# A helical minibinder on a glycoside hydrolase domain

The surface covered by the binder was a stretch of strands and connecting loops, where exposed hydrophobic side chains lay among aspartates and glutamates. It belonged to a glycoside hydrolase family 43 C-terminal domain-containing protein from Brumimicrobium, and the 72-residue minibinder laid two helices across it. Every structure and outcome here came from computational prediction, with no assay behind it.

Target sequence: MKNNIKLLFSVLSLVFIFTACNKYEEGPKFSLLTKKARVSGTWKLEKTIDADGTVEYHNDTERMTIEKDGTVKLTEDGFSINGRWEFISDKEAISFIISVFGESVVENFTILRLKNKELWLKDSDGTQSHFAAV

Starting binder sequence: SIEEVIREIGRDLVARYKNIRERLEAEAENAERGGARNRAENAANRRYLRRQLRRTFKAIFRLQRVVEELQR

Predicted complex (target, then binder):
Amino acid sequence: MKNNIKLLFSVLSLVFIFTACNKYEEGPKFSLLTKKARVSGTWKLEKTIDADGTVEYHNDTERMTIEKDGTVKLTEDGFSINGRWEFISDKEAISFIISVFGESVVENFTILRLKNKELWLKDSDGTQSHFAAV
Amino acid sequence: SIEEVIREIGRDLVARYKNIRERLEAEAENAERGGARNRAENAANRRYLRRQLRRTFKAIFRLQRVVEELQR
């Protein structure tokens, strides 16, 4: 077996795997859905996990609606507070800016998980918030 | 006006929220440097501060609801 043939197969296999598994024509800049599109939607907080491992379950009417235009809306019982959101840290984190009474409350979270129905966020004190898509 | 007074109370609640968040972050940083006993005491302090943070945010939310109802 010739060395050139082995090298060619290795390169071809790598290229094939990369193309087939990664959807390279969709690459990080051209993926089927942008990260913005994937985080957009209405989310319900299901539970929090404190840094010491304590779990609290939530069963409230509270909703968080994230829109592609950079707005976020916090809703409870038909009443809403509006704010803005943006990715930070190369889209590994998300910042929420909630405006009330002419003031801004800024909350920054590391994104631990972002799937079709799951959004897990970790705040600066290590508390995790686990949201489910509504 | 009554609306202006309510908004000033709201600004005070936001300031409290920010202060509690800063303290919570400081406690989390201190916990990383301490031993097991310090971590246990720090965890209790952080749990208390997280509870106060949540209560303060809900107060902010409810007060904003009052402001919206006054504007109808």
């Amino acid at each position: 077996m010739k060395n050139n043939i082995k090298l060619l197969f290795s390169v071809l296999s790598l290229v094939f795997i990369f193309t087939a598994c990664n959807k390279y024509e969709e690459g990080p800049k051209f993926s089927l859905l942008t990260k913005k599109a994937r985080v957009s939607g209405t989310w319900k907080l299901e539970k929090t996990i404190d840094a010491d491992g304590t779990v609290e379950y939530h069963n409230d009417t509270e909703r968080m609606t994230i829109e592609k235009d950079g707005t976020v809306k916090l809703t409870e019982d038909g009443f809403s507070i509006n704010g803005r959101w943006e990715f930070i840290s190369d889209k590994e984190a998300i910042s929420f800016i909630i405006s009330v009474f002419g003031e801004s409350v800024v909350e920054n979270f590391t994104i631990l998980r972002l799937k079709n129905k799951e959004l897990w966020l970790k705040d600066s004190d290590g508390t995790q918030s686990h949201f489910a898509a509504v | 006006s009554i609306e202006e007074v309510i908004r000033e109370i709201g600004r005070d609640l936001v300031a409290r929220y920010k202060n509690i968040r800063e303290r919570l972050e400081a406690e989390a940083e201190n916990a990383e440097r301490g031993g097991a006993r310090n971590r246990a005491e720090n965890a209790a302090n952080r749990r208390y501060l997280r509870r106060q943070l949540r209560r303060t945010f809900k107060a902010i939310f409810r007060l904003q609801r009052v402001v919206e109802e006054l504007q109808r």

At each step, a script made mutations in the working design, meaning the best binder so far, and the variant was compared with it.

## The patch around target Phe79

Step 1 put asparagine in place of both Arg11 and Arg21, and lysine in place of Phe61. The prediction for this combination was strongly unfavorable. Binder Arg11 had rested on target Phe101, Arg21 had formed salt bridges with target Glu107, Asp123 and Asp125, and Phe61 had packed against target Leu74, Glu76, Phe79 and Ile81. The variant could not be placed on the target with confidence, so its contacts were unknown. Removing a charge from an acidic cluster while adding one to a largely hydrophobic patch plausibly did harm in both places.

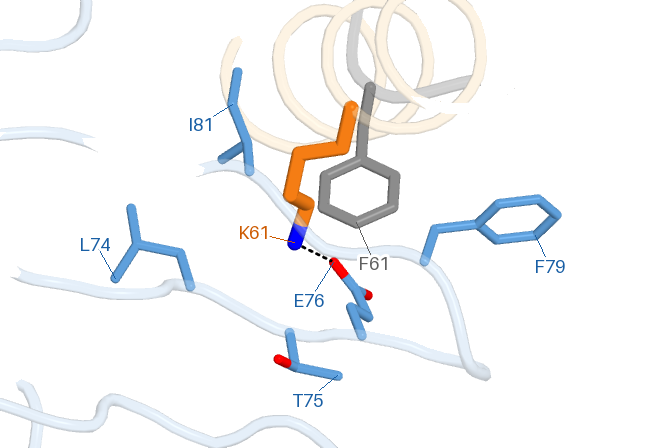
Lysine in place of binder Phe61 near target Leu74, Glu76, Phe79 and Ile81, with the old side chain gray, the new one orange and target residues blue. In every panel, a dashed line is a polar contact in that particular model; the description keeps to bonds found in a majority of the models.

Step 2 placed glutamate at Gly10 in helix 1 and alanine at Glu68 in helix 2. Judged against the working design, the pair diminished predicted binding. Glu10 packed on target Phe101, which glycine had only grazed, and Ala68 still touched target Phe79. Binder Val14 and Ile60 also gained contact with Phe101. These contacts did not explain the decline.

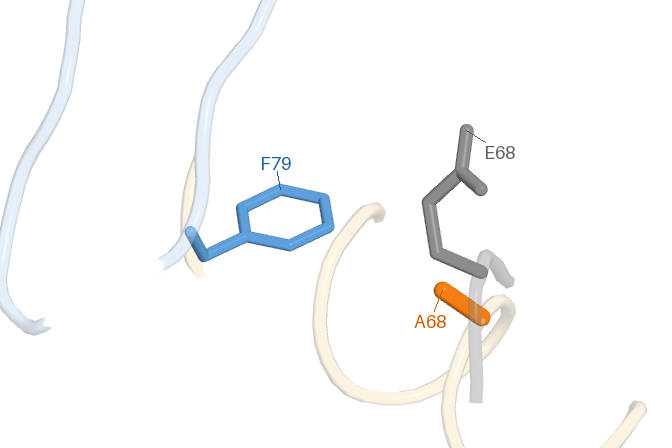
Alanine in place of binder Glu68, beside target Phe79.

## Helix 1 and the acidic cluster

Step 3 introduced arginine in place of Tyr17, lysine in place of Arg46 and serine in place of Arg54. The variant looked like a much worse binder in the model. Tyr17 had packed on target Val105 and Glu107 and hydrogen-bonded to the latter, whereas Arg17 offered only a salt bridge to Glu107. In helix 2, Ser54 lost the salt bridge to target Glu56, and position 46 gave up marginal contacts. Binder Arg21 also let go of target Asp123. The new charge pair apparently could not repay these losses.

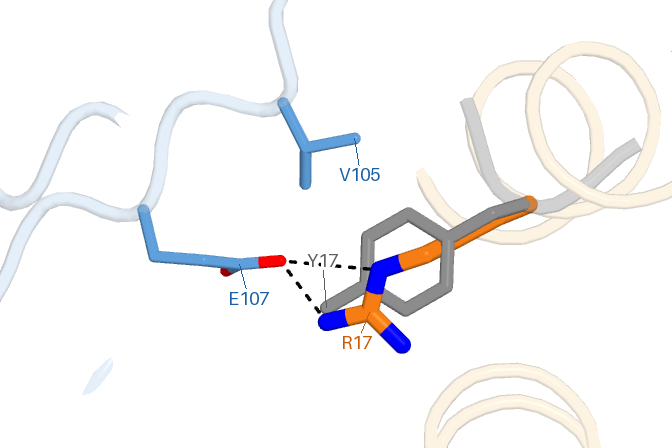
Arginine in place of binder Tyr17, beside target Val105 and Glu107.

Step 4 put glycine in place of Lys18 and phenylalanine in place of Leu24. For this pair, the model expected binding to fall sharply. Lys18 had hydrogen-bonded to the backbone of target Ser104, and glycine held no lasting contact. Phe24 packed on target Asp125 as leucine had, but binder Arg21 lost its salt bridge to that aspartate. Glycine may have loosened the helix, or the ring may have crowded the target's loop.

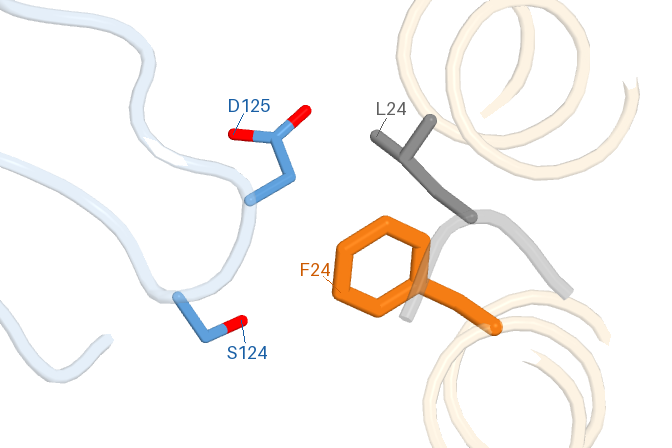
Phenylalanine in place of binder Leu24, near target Ser124 and Asp125.

## Around target Asp50 and Ser124

Step 5 brought tryptophan in place of Arg50, lysine in place of Glu68 and glutamine in place of Arg72. As a result, predicted affinity was gained, and all three mutations entered the working design. Trp50 gave up the salt bridge to target Asp125 but packed on target Thr48 as well as Thr127. Binder Arg54 gained salt bridges to target Asp60 and Glu62. Lys68 lay on target Phe79 as glutamate had, and position 72 stayed off the interface. A positive charge at 68 may have suited the acidic target, though no mutation could be credited alone.

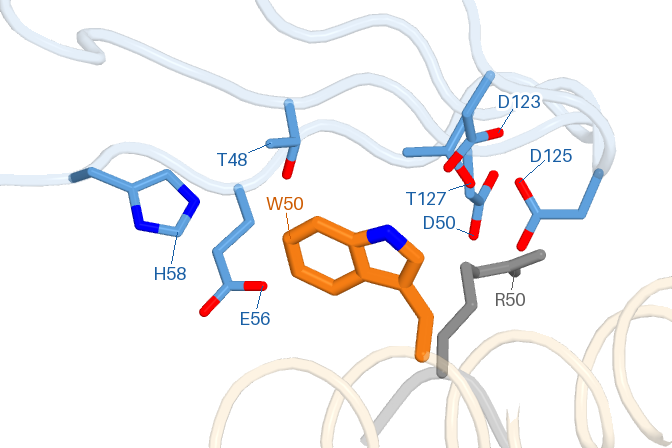
Tryptophan in place of binder Arg50, near target Thr48, Asp50, Asp125 and Thr127.

Step 6 put asparagine in place of Glu25 and arginine in place of Trp50. The model suggested that this enhanced recognition of the target, and both mutations were carried forward. Asn25 kept the packing and hydrogen bond to target Ser124 while shedding a negative charge near target Asp123 and Asp125, which may have eased repulsion. The restored binder Arg50 paired with target Asp50, which binder Arg47 released. Binder Arg54 shifted to target Glu56, and binder Lys58 gained a salt bridge to target Glu76. Tryptophan was evidently dispensable.

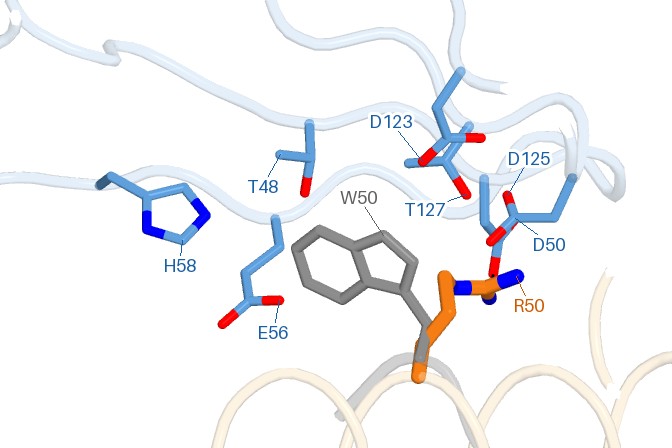
Arginine in place of binder Trp50, near target Thr48, Asp50, Asp125 and Thr127.

Step 7 tried leucine in place of Asn25 and tyrosine in place of Arg65. The predicted effect was heavily unfavorable. Leu25 still touched target Ser124 but could not form the hydrogen bond that both glutamate and asparagine had made. Tyr65 packed on target Phe79 as arginine had, without the positive charge. Either loss could have mattered, and the salt bridges of binder Arg50 and Arg54 also changed partners.

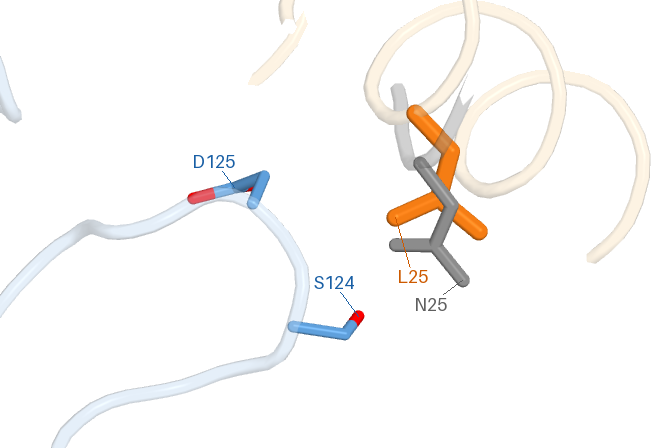
Leucine in place of binder Asn25, beside target Ser124 and Asp125.

## The strand at target Glu103 and Ser104

Step 8 placed arginine at both Lys18 and Glu27. Compared with the working design, this left predicted binding about the same, and neither mutation was kept. Lys18 by now formed a salt bridge with target Glu103 alongside its hydrogen bond to the Ser104 backbone. Arginine, also long and positive, reproduced both. Position 27 had no stable contact before or after.

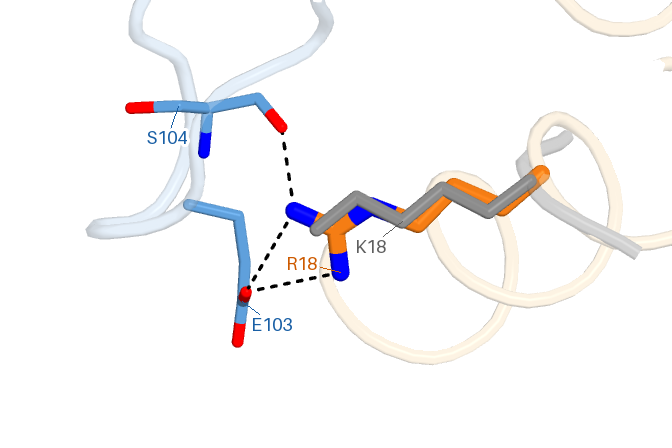
Arginine in place of binder Lys18, beside target Glu103 and Ser104.

Step 9 combined arginine in place of Lys18 with valine in place of Lys68. The modelled variant looked like neither a better nor a worse binder, so the working design stood. Arg18 again matched lysine, and Val68 kept the packing on target Phe79, suggesting that position 68 did not require a positive charge. Binder Arg50 traded target Asp50 for Asp123 and Asp125 at no apparent cost.

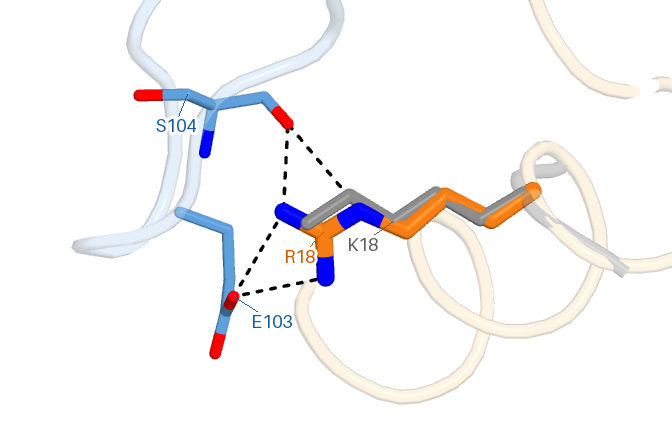
Arginine in place of binder Lys18, with target Glu103 and Ser104.

Step 10 introduced proline in place of Val14, methionine in place of Lys18 and glycine in place of Val67. Here the model expected binding to fall. Pro14 kept contact with target Glu103 but lost Val105. Met18 packed on that valine, yet gave up the salt bridge to Glu103 and the hydrogen bond to Ser104. Gly67 lost a faint contact with target Phe101. Proline and glycine both tend to destabilize helices, which may have added to the cost.

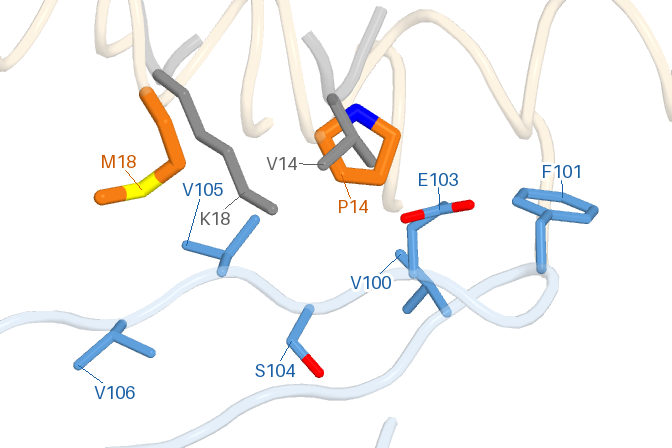
Proline in place of binder Val14 and methionine in place of Lys18, near target Glu103, Ser104 and Val105.

## The loop at target Phe101

Step 11 put arginine in place of Lys18, lysine in place of Gln64 and leucine in place of Val67. Predicted affinity was neither gained nor lost, and the mutations were dropped. Arg18 behaved as before. Lys64 retained glutamine's packing on target Phe79 and Ile81 and also reached Phe101, while Leu67 settled on that ring, which valine had only brushed. The extra packing brought no evident benefit.

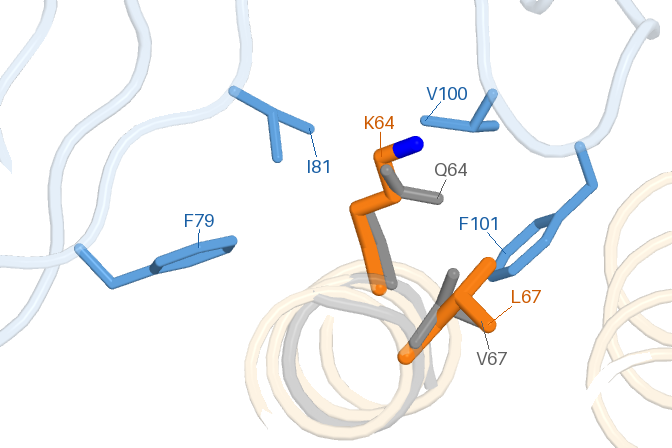
Lysine in place of binder Gln64 and leucine in place of Val67, near target Phe79, Ile81 and Phe101.

Step 12 brought leucine in place of Gly10 and phenylalanine in place of Leu63. The model suggested that the pair hindered recognition. Leu10 packed on target Val100 and Phe101, but Phe63 lost the contact that leucine had made with Phe101, and binder Gln64 left target Phe79. As in step 2, a larger residue at position 10 accompanied a decline, so space there may have been limited, although it was never changed alone.

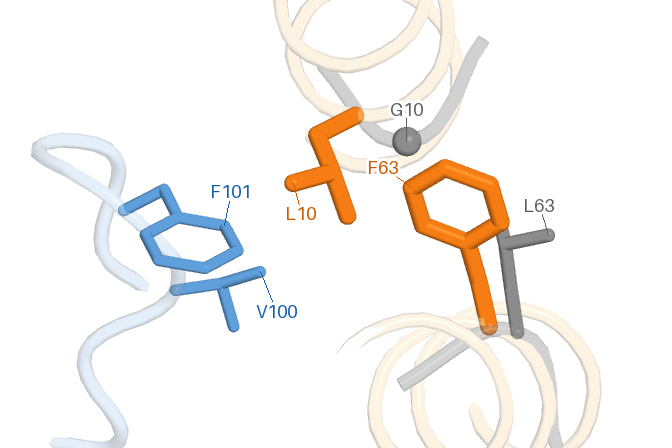
Leucine in place of binder Gly10 and phenylalanine in place of Leu63, beside target Val100 and Phe101.

## Across the acidic cluster and the Phe79 patch

Step 13 put glutamine in place of Arg21 and glutamate in place of both Arg65 and Lys68. The computed outcome was very unfavorable. Gln21 exchanged the salt bridges to target Glu107, Asp123 and Asp125 for a hydrogen bond to the backbone of target Val106. Both glutamates still packed on target Phe79, but binder Arg54 lost target Glu56. The broken salt bridges and the swing toward negative charge, facing an acidic surface, were likely causes.

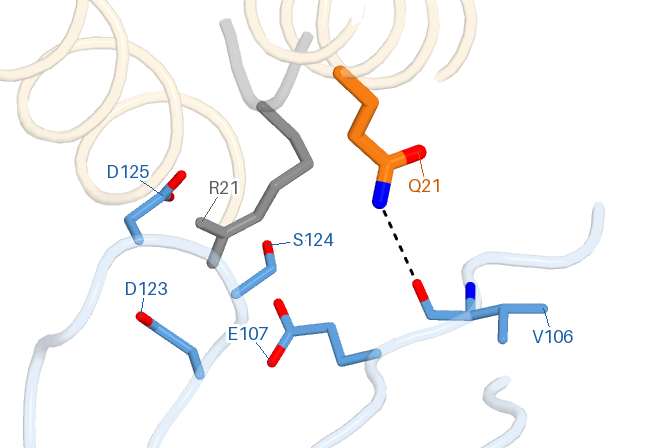
Glutamine in place of binder Arg21, near target Val106, Glu107, Asp123 and Asp125.

Step 14 introduced lysine in place of Arg11, valine in place of Arg21 and isoleucine in place of Phe61. Judged against the working design, these greatly diminished predicted binding. Lys11 only skimmed target Glu103, where arginine had packed, and short, uncharged Val21 made no salt bridges. Ile61 held target Phe79 and Ile81 but lost Leu74, Thr75 and Glu76, suggesting that it was too small to span the patch.

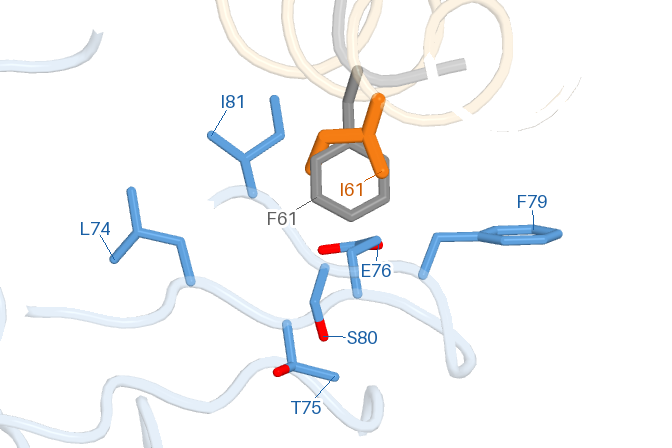
Isoleucine in place of binder Phe61, near target Leu74, Thr75, Glu76, Phe79 and Ile81.

Step 15 placed glutamate at Arg7 and arginine at Lys18. In the model, the variant looked about as good a binder as the working design, which was retained. Glu7 packed on target Phe101 as arginine had, so charge seemed to matter little there. Arg18 again preserved the bonds to target Glu103 and Ser104.

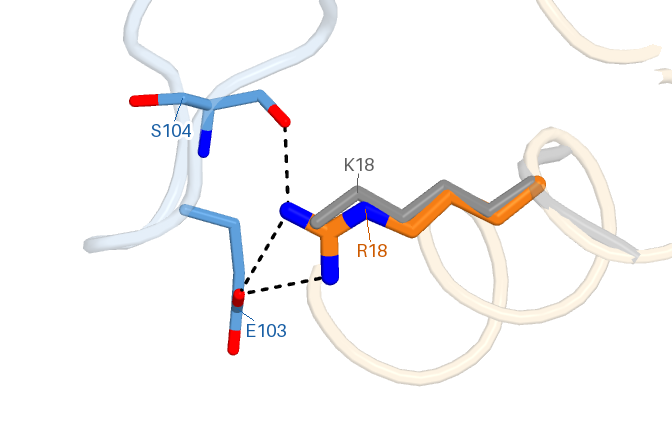
Arginine in place of binder Lys18, next to target Glu103 and Ser104.

Step 16 put aspartate in place of Arg46 and tryptophan in place of Phe61. For these mutations, the model expected a steep fall in binding. Asp46 lost a slight contact with target Ala51 and put a negative charge near target Asp50 and Asp52. Trp61 touched the same residues as phenylalanine, but binder Phe57 lost target Leu74 and binder Lys58 lost target Glu62. The larger ring may have displaced its neighbors, or the aspartate may have been repelled.

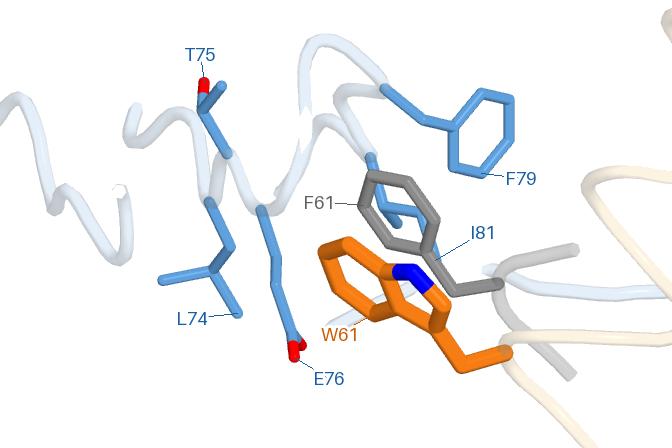
Tryptophan in place of binder Phe61, near target Leu74, Thr75, Glu76, Phe79 and Ile81.

## The whole interface

The best design was the one from step 6, with asparagine in place of the original Glu25, lysine in place of Glu68 and glutamine in place of Arg72. It was predicted to bind better than the starting design, with a confidently modelled interface.

Final binder sequence: SIEEVIREIGRDLVARYKNIRERLNAEAENAERGGARNRAENAANRRYLRRQLRRTFKAIFRLQRVVKELQQ

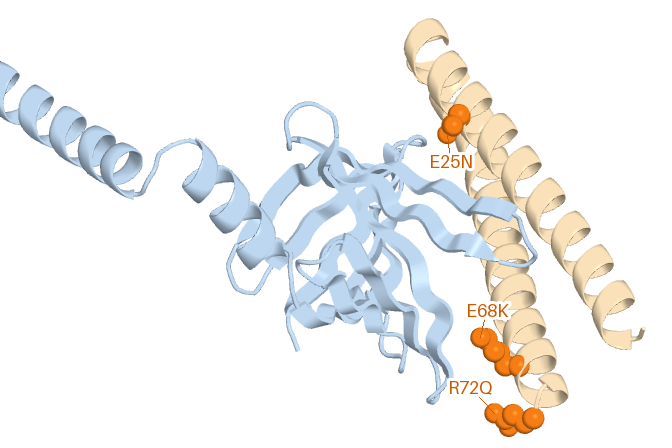
The final complex, with the target pale blue, the binder pale orange and side chains that differ from the start as orange spheres.

Because mutations always came in groups, preferences at single positions remained inferences. On helix 1, the predictions favored arginine at 21 for the target's acidic cluster, tyrosine at 17 over target Val105 and Glu107, lysine or arginine at 18 for target Glu103 and Ser104, and a neutral hydrogen-bonding residue at 25 for target Ser124. On helix 2, they favored phenylalanine at 61 on the target's Phe79 patch, leucine at 63 against target Phe101, and basic residues at 47, 50, 54 and 58 facing the target's carboxylates. Binder positions 7, 27, 64, 67 and 68 tolerated some variation.

The predictions argued against replacing binder Arg21 or Phe61, enlarging Gly10 or Leu24, introducing proline or glycine into the helices, and adding negative charge along the binding face of helix 2.